Side-chain choices for a minibinder against an acyl-CoA thioesterase

How can one small protein satisfy backbone hydrogen-bonding groups, charged side chains and greasy surfaces that lie side by side? That is the problem posed by a site of strands, helices and loops on the tol-pal system-associated acyl-CoA thioesterase from Aestuariivirga. None of these binders has been made or tested; all structures and outcomes are computed.

Target sequence: MTYALRVFYEDTDFSGYVYHANYLKYCERARSDYLRVKGVDQTALFDGEDRTAFVVRRMDCNFLSPARFNDELTVETDFREMGGARFELFQTVKRGEQSLFTAAVTVVLIDGRGRPKRIPGDMARVLRG

Starting minibinder, 63 residues: SIRLIRISRYGDILVFAFQDEDGDYANTLIRGDIEVTERFQGASEEAADLTEKQVQGIMDVER

Structure prediction before any mutation:
């Protein structure tokens, strides 16, 4: 699944390159869009009786080449695997066909007390695709 | 082999700066159950030299 964006000056430092933390923000937007398109209503999860939410447990990032002001980028989000309370995504930030940044992301469903909660089977099926 | 460069602490965040087995400089940042590793392919050692503001910005991941 693909999320498109353009780099604005607010994303860059004095070198003219995208500040490395902003790649993680691009990936966060893309994950939110991925869940929304899959039909996962994160607001309903948090407003439910258990007050559940998906949270990032781990990111393993590789900075391959820099992005610059006015670059047109895509974030590709690919499903990798599913556990009981977690799933793993692989995200790639690209300029055209060139990969600039990759992230292996572990996402966990937690309850209002911060404890891992099993992902419902219908939701797991939708995330898997 | 992995070469540890520095361990730093910014509030509740621990930062491990290191050079990985491929010779790339990297940081692993830990806050509670959250772990973020960043590797900078082909970059100089200064890529492992984070400010407090940079550390906080990285650990703002939530979803």

In the starting model, the binder's fourth strand pairs with the target strand running from R57 to F63, while its helix lies against target Y19, H20 and L24. Each mutant is built on the best design so far and compared with it. Substituted residues always belong to the binder.

Problem: Loop residue Q41 shares a backbone hydrogen bond with target F63 and rests on target L64. Is Q41I an upgrade?

Solution: No, it is predicted to be a large downgrade, with no reliable placement on the target. Isoleucine branches next to the backbone, which may suit this loop poorly.

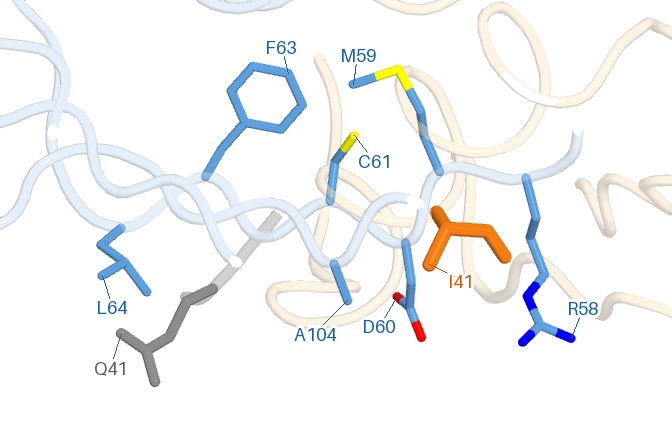
Q41I overlaid on the earlier pose, with the old side chain gray, the new one orange, and target residues, including F63 and L64, blue. Only one of the repeated predictions is pictured each time, with dashes for its possible hydrogen bonds; the text goes by what most predictions agree on, which may be fewer bonds.

Problem: G57, in the helix, only grazes target A21. Would G57D make the binder better?

Solution: Probably, yes, and it is carried forward. The aspartate lies against target Y19 and hydrogen bonds to it, likely supplying a polar partner where glycine offers no side chain. Binder E38 and Q54 also gain contacts with target H20.

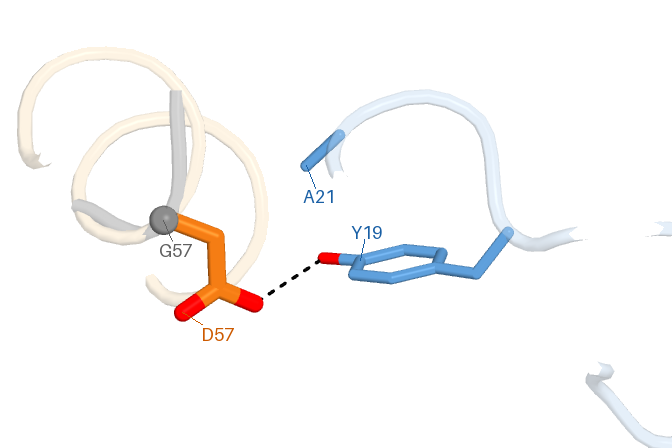
G57D beside target Y19 and A21.

Problem: Strand residue T37 pairs with the backbone of target M59 and C61, while helix residues D57 and I58 touch target Y19 and H20, respectively. How does a mutant with T37R, D57L and I58H bind by comparison?

Solution: It is predicted to bind far more weakly, and no dependable complex emerges. Leucine cannot keep the aspartate's hydrogen bond, but any of the three substitutions could be responsible.

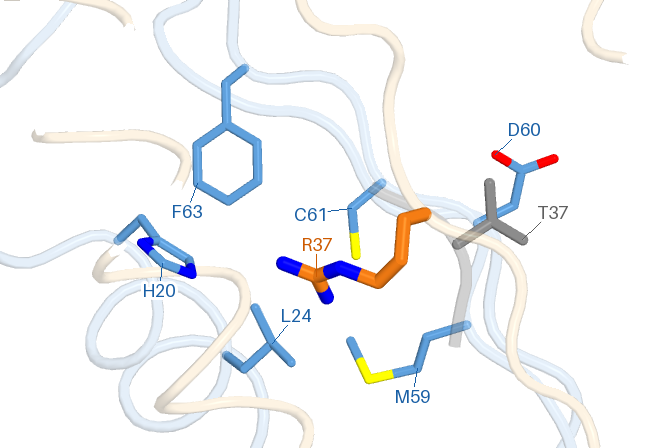
T37R overlaid on the earlier pose, near target M59, D60 and C61.

Problem: V36, on the pairing strand, leans on target M59. Is binding lost with V36M?

Solution: Yes, predicted binding declines sharply, leaving the binder's position uncertain. Valine favors strands, and the longer, more flexible methionine may support this one less well.

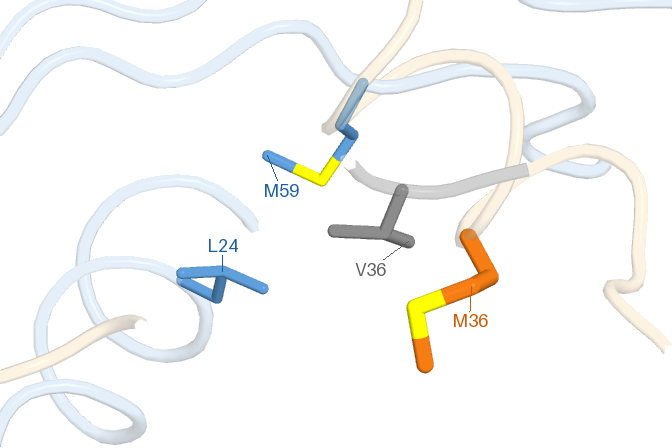
V36M overlaid on the earlier pose, with target L24 and M59.

Problem: Helix residue Q54 sits against target Y19 and H20. Is Q54W an upgrade?

Solution: No, the prediction is a steep downgrade. Tryptophan may be too bulky here, though there is no trustworthy bound structure to check that against.

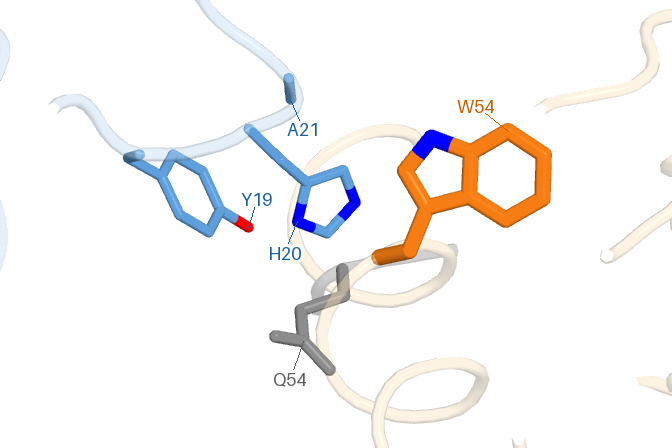
Q54W overlaid on the earlier pose, with target Y19, H20 and A21.

Problem: T37 joins the binder's strand to target M59 and C61 through backbone hydrogen bonds. Would T37Y make the binder better?

Solution: Probably not; it looks far worse and finds no convincing placement. Even when the backbone makes the bonds, the side chain can matter: compact threonine may fit beside the paired strands where a large ring cannot.

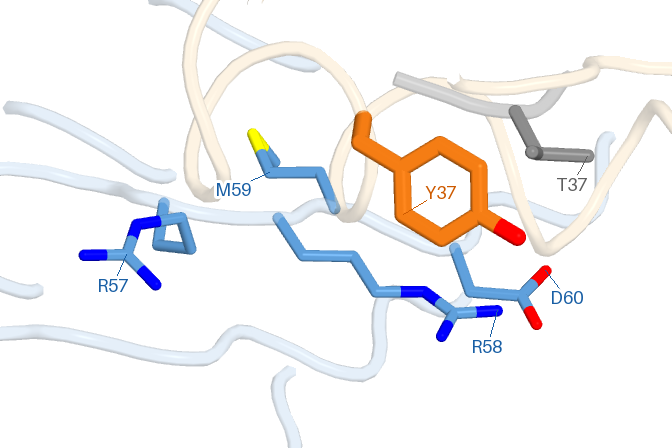
T37Y overlaid on the earlier pose, along target R57 to D60.

Problem: Strand residue E38 hydrogen bonds to target H20 and touches target F63. How does the E38W mutant bind by comparison?

Solution: It is predicted to bind more tightly and becomes the best design so far. Tryptophan contacts target H20, Y23, L24, C61, F63 and F101, suggesting that this largely nonpolar pocket prefers a hydrophobic group to a carboxylate. Nearby, binder I58 shifts from target H20 to A21 and L24.

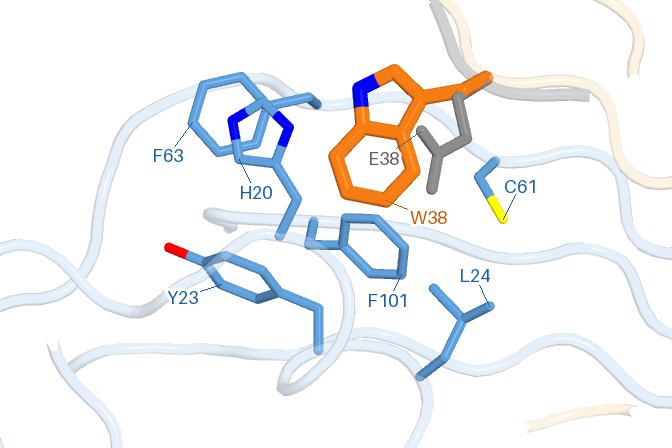
E38W among target H20, Y23, L24, C61, F63 and F101.

Problem: D57 reaches from the helix to hydrogen bond with target Y19. Is binding lost with D57R?

Solution: Yes, predicted binding declines. Arginine only brushes target Y19 and A21. A short hydrogen-bond acceptor seems to suit the tyrosine better than a long, positive side chain.

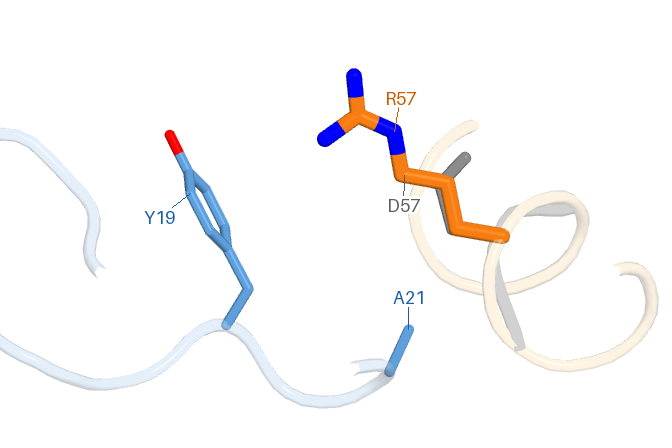
D57R beside target Y19 and A21.

Problem: In the helix, K53 grazes target Y19, D57 hydrogen bonds to it, and E62 forms a salt bridge with target R31 while touching V56 and M59. Is the combination K53F, D57I and E62L an upgrade?

Solution: No, it is a predicted downgrade. F53 makes no lasting contact, I57 meets target A21 instead of Y19, and L62 rests on target V56 and M59. Binder D33 and V36 also lose packing. The missing Y19 bond may be the cost, but the substitutions are not separated here.

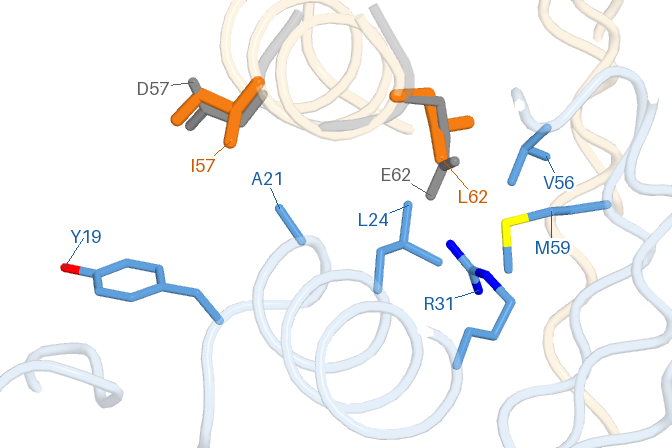
E62L and D57I with target Y19, A21, R31, V56 and M59.

Problem: Loop residue D33 touches target R57, strand residue T37 pairs with target M59 and C61, and helix residue E62 bridges to target R31. Would D33W, T37A and E62W together make the binder better?

Solution: Probably not; it looks much worse, with no credible docking. Two bulky rings and alanine's weaker preference for strands are all plausible causes.

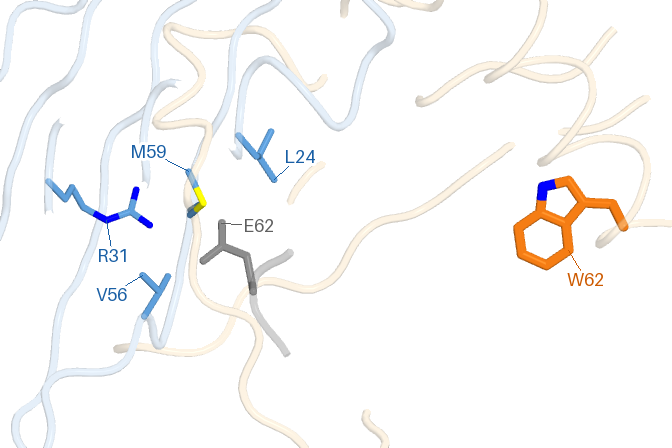
E62W overlaid on the earlier pose, near target R31, V56 and M59.

Problem: Near the helix's end, E62 pairs its charge with target R31 and lies on target V56 and M59. How does a mutant with E62L alone bind by comparison?

Solution: It is expected to bind more tightly, and E62L is kept. Leucine gives up the salt bridge but retains both nonpolar neighbors, probably avoiding the cost of stripping water from a charge. This points to K53F or D57I as the trouble when they accompany it.

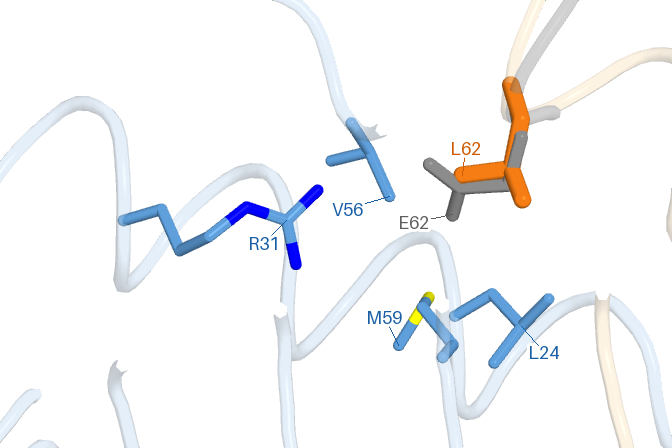
E62L with target L24, R31, V56 and M59.

Problem: In the binder's loops, D33 has a backbone hydrogen bond to target R57, F40 rests on target H20 and F63, and L50 skims target H20. Is binding lost with D33R, F40L and L50F?

Solution: No, predicted binding is preserved, though the mutant is not carried forward. R33 hardly reaches target R57, L40 keeps only target F63, and F50 still skims target H20. Binder R39 gains a hydrogen bond to target N62, so losses and gains may cancel.

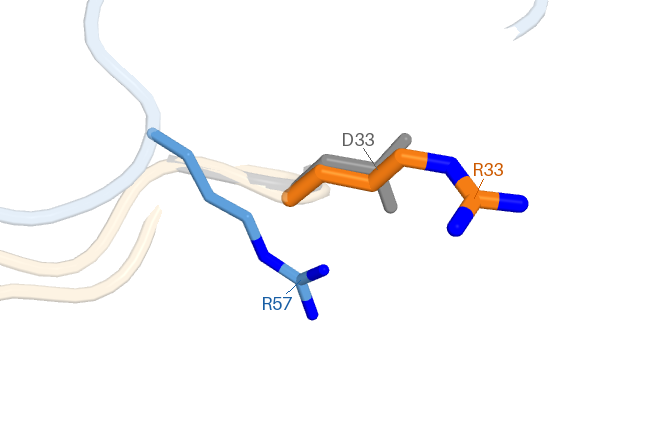
D33R beside target R57.

Problem: Strand residue V36 still touches target M59, now in a binder carrying W38 and L62. Is V36M an upgrade in this setting?

Solution: No, it is again a large predicted downgrade without a reliable bound arrangement. The preference for valine seems to persist despite the changes around it.

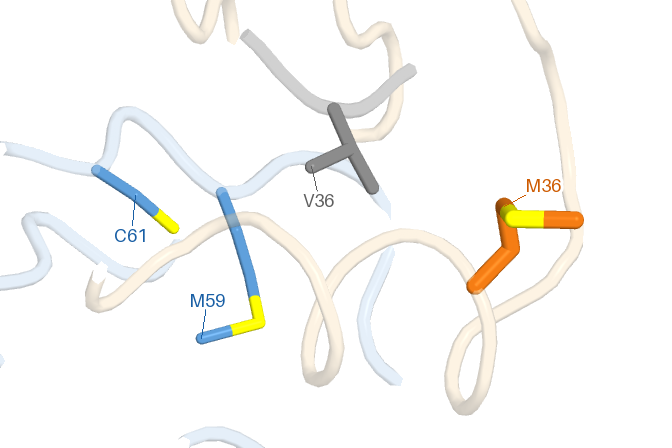
V36M overlaid on the earlier pose, with target M59 and C61.

Problem: Loop residue Q41 retains its backbone bond to target F63 and its contact with target L64. Would Q41I make the present binder better?

Solution: Probably not; it looks far worse here too, and its placement is unresolved. The repeat supports a local difficulty with isoleucine in this loop.

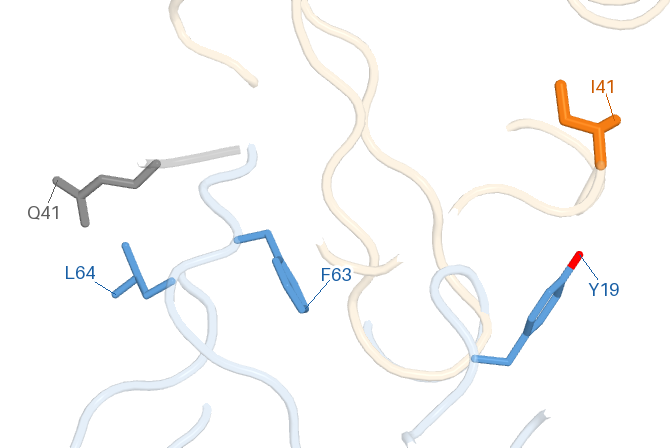
Q41I overlaid on the earlier pose, with target Y19, F63 and L64.

Problem: I34, at the start of the pairing strand, makes only glancing contact with target V56 and R57. How does the I34A mutant bind by comparison?

Solution: It is predicted to bind far more weakly, with no well-defined complex. The target contacts do not explain this; isoleucine may instead brace the binder's own strand.

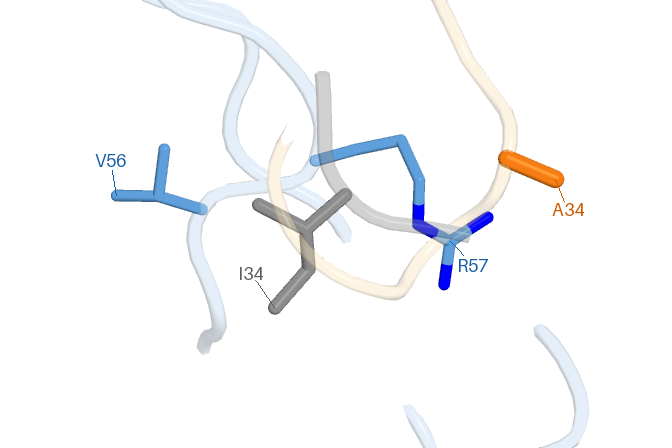
I34A overlaid on the earlier pose, with target V56 and R57.

Problem: Strand residue I34 grazes target V56 and R57, loop residue Q41 meets target F63 and L64, and loop residue E46 has no consistent target partner. Is binding lost with I34V, Q41P and E46S?

Solution: No, predicted binding improves, and all three are kept. P41 loses the backbone bond but sits against target N62 and L64, while V34 and S46 add no contacts. Binder W38 loses target Y23, and binder F40 loses target H20. Proline may stiffen the loop while valine preserves the strand's branched side chain, but no single substitution can take the credit.

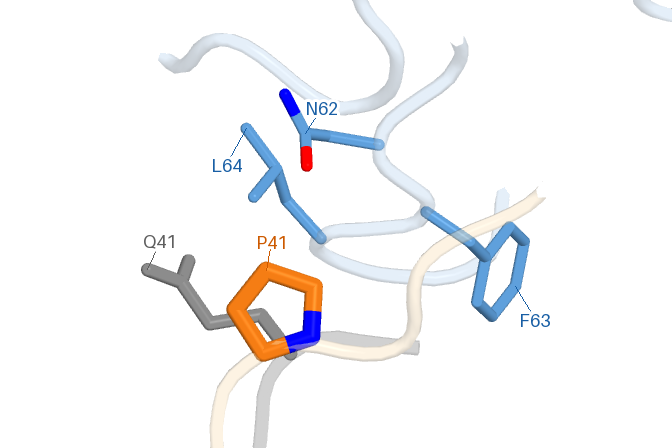
Q41P beside target N62, F63 and L64.

Problem: Loop residue D33 touches target R57, strand residue E35 forms a salt bridge with target R58, and helix residue I58 rests on target A21 and L24. Is the combination D33E, E35S and I58V an upgrade?

Solution: No, it is a severe predicted downgrade. E33 gains a salt bridge to target R57, but S35 keeps only its backbone bonds, V58 scarcely reaches target L24, and binder W38 loses target L24 and F101. Together, the losses probably outweigh the new charge pair.

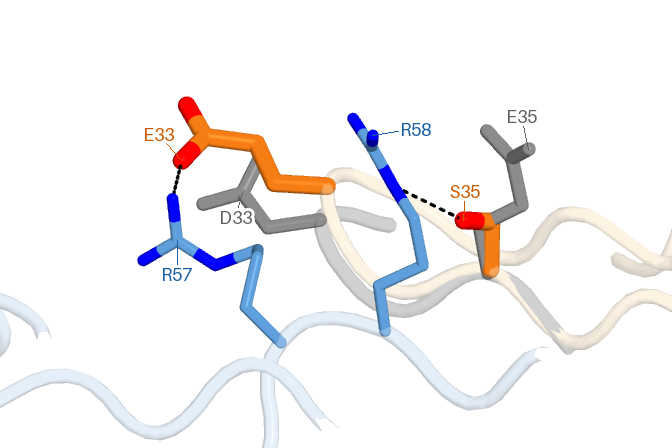
E35S and D33E with target R57 and R58.

Problem: W38 projects from the strand against target H20, L24, F63 and F101. Would W38L make the binder better?

Solution: Probably, yes, and it is carried forward. Leucine settles against target C61 and F63, and binder F40 regains target H20, although binder V36 and P41 lose some packing. The contacts alone do not explain the gain; leucine may keep the pocket hydrophobic with less crowding.

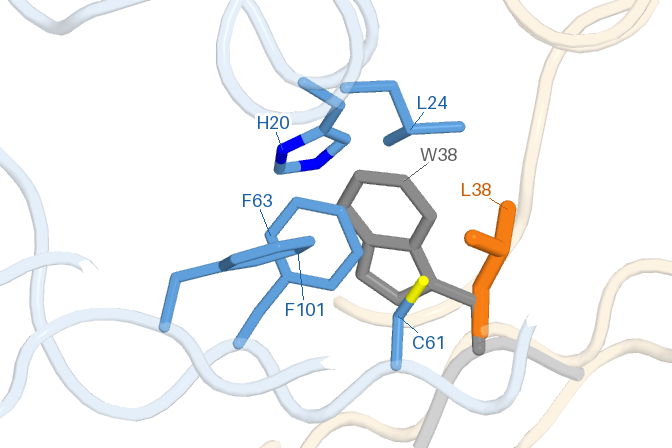
W38L among target H20, L24, C61, F63 and F101.

Problem: Loop residue L50 lies just within reach of target H20. How does the L50H mutant bind by comparison?

Solution: It is predicted to bind about equally well, so leucine stays. Histidine finds no steady target partner, while binder P41 and I58 pick up contacts with target N62 and L24, respectively. Position 50 appears peripheral.

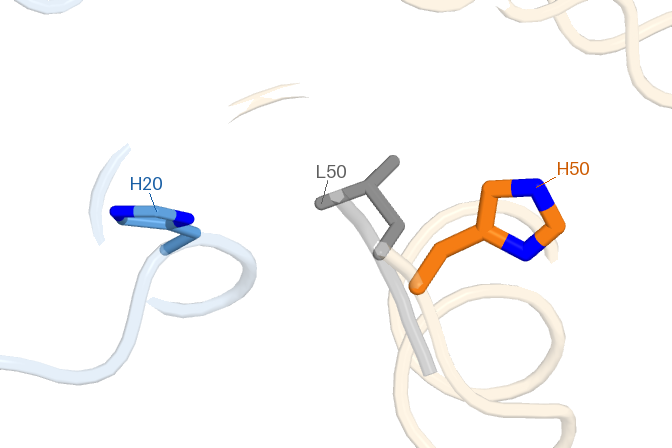
L50H near target H20.

The best design overall carries I34V, E38L, Q41P, E46S, G57D and E62L. It ranks far above the start, and its interface is predicted with confidence.

Final sequence: SIRLIRISRYGDILVFAFQDEDGDYANTLIRGDVEVTLRFPGASESAADLTEKQVQDIMDVLR

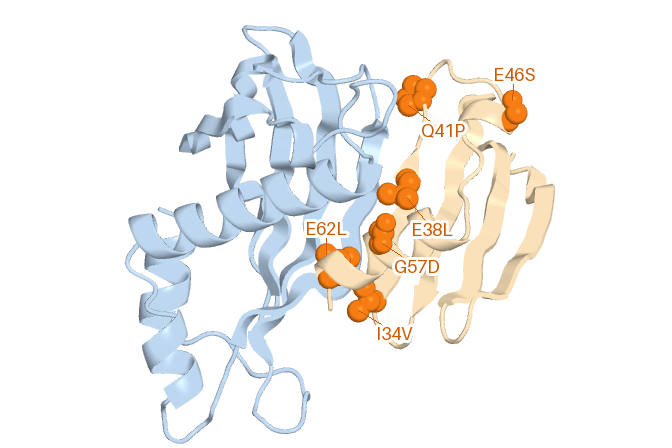
The final complex, with the target pale blue, the binder pale orange, and side chains that differ from the start as orange spheres.

The predictions favor a binder whose strand pairs with target R57 through F63 using the backbones of positions 35, 37 and 39, with E35 and R39 matching the charges of target R58 and D60. They favor compact, branched side chains along that strand: isoleucine or valine at 34, valine at 36 and threonine at 37. Leucine is preferred at 38, against target C61 and F63, and at 62, against target V56 and M59, while aspartate at 57 serves target Y19. Binder F40, P41, Q54, I58 and V61 supply the surrounding packing.

The same predictions argue against alanine at 34, methionine at 36, tyrosine at 37, isoleucine at 41, tryptophan at 54 and arginine at 57. Overall, they favor a well-supported strand, medium-sized hydrophobic side chains on the nonpolar patches, and a short polar partner for the target's tyrosine.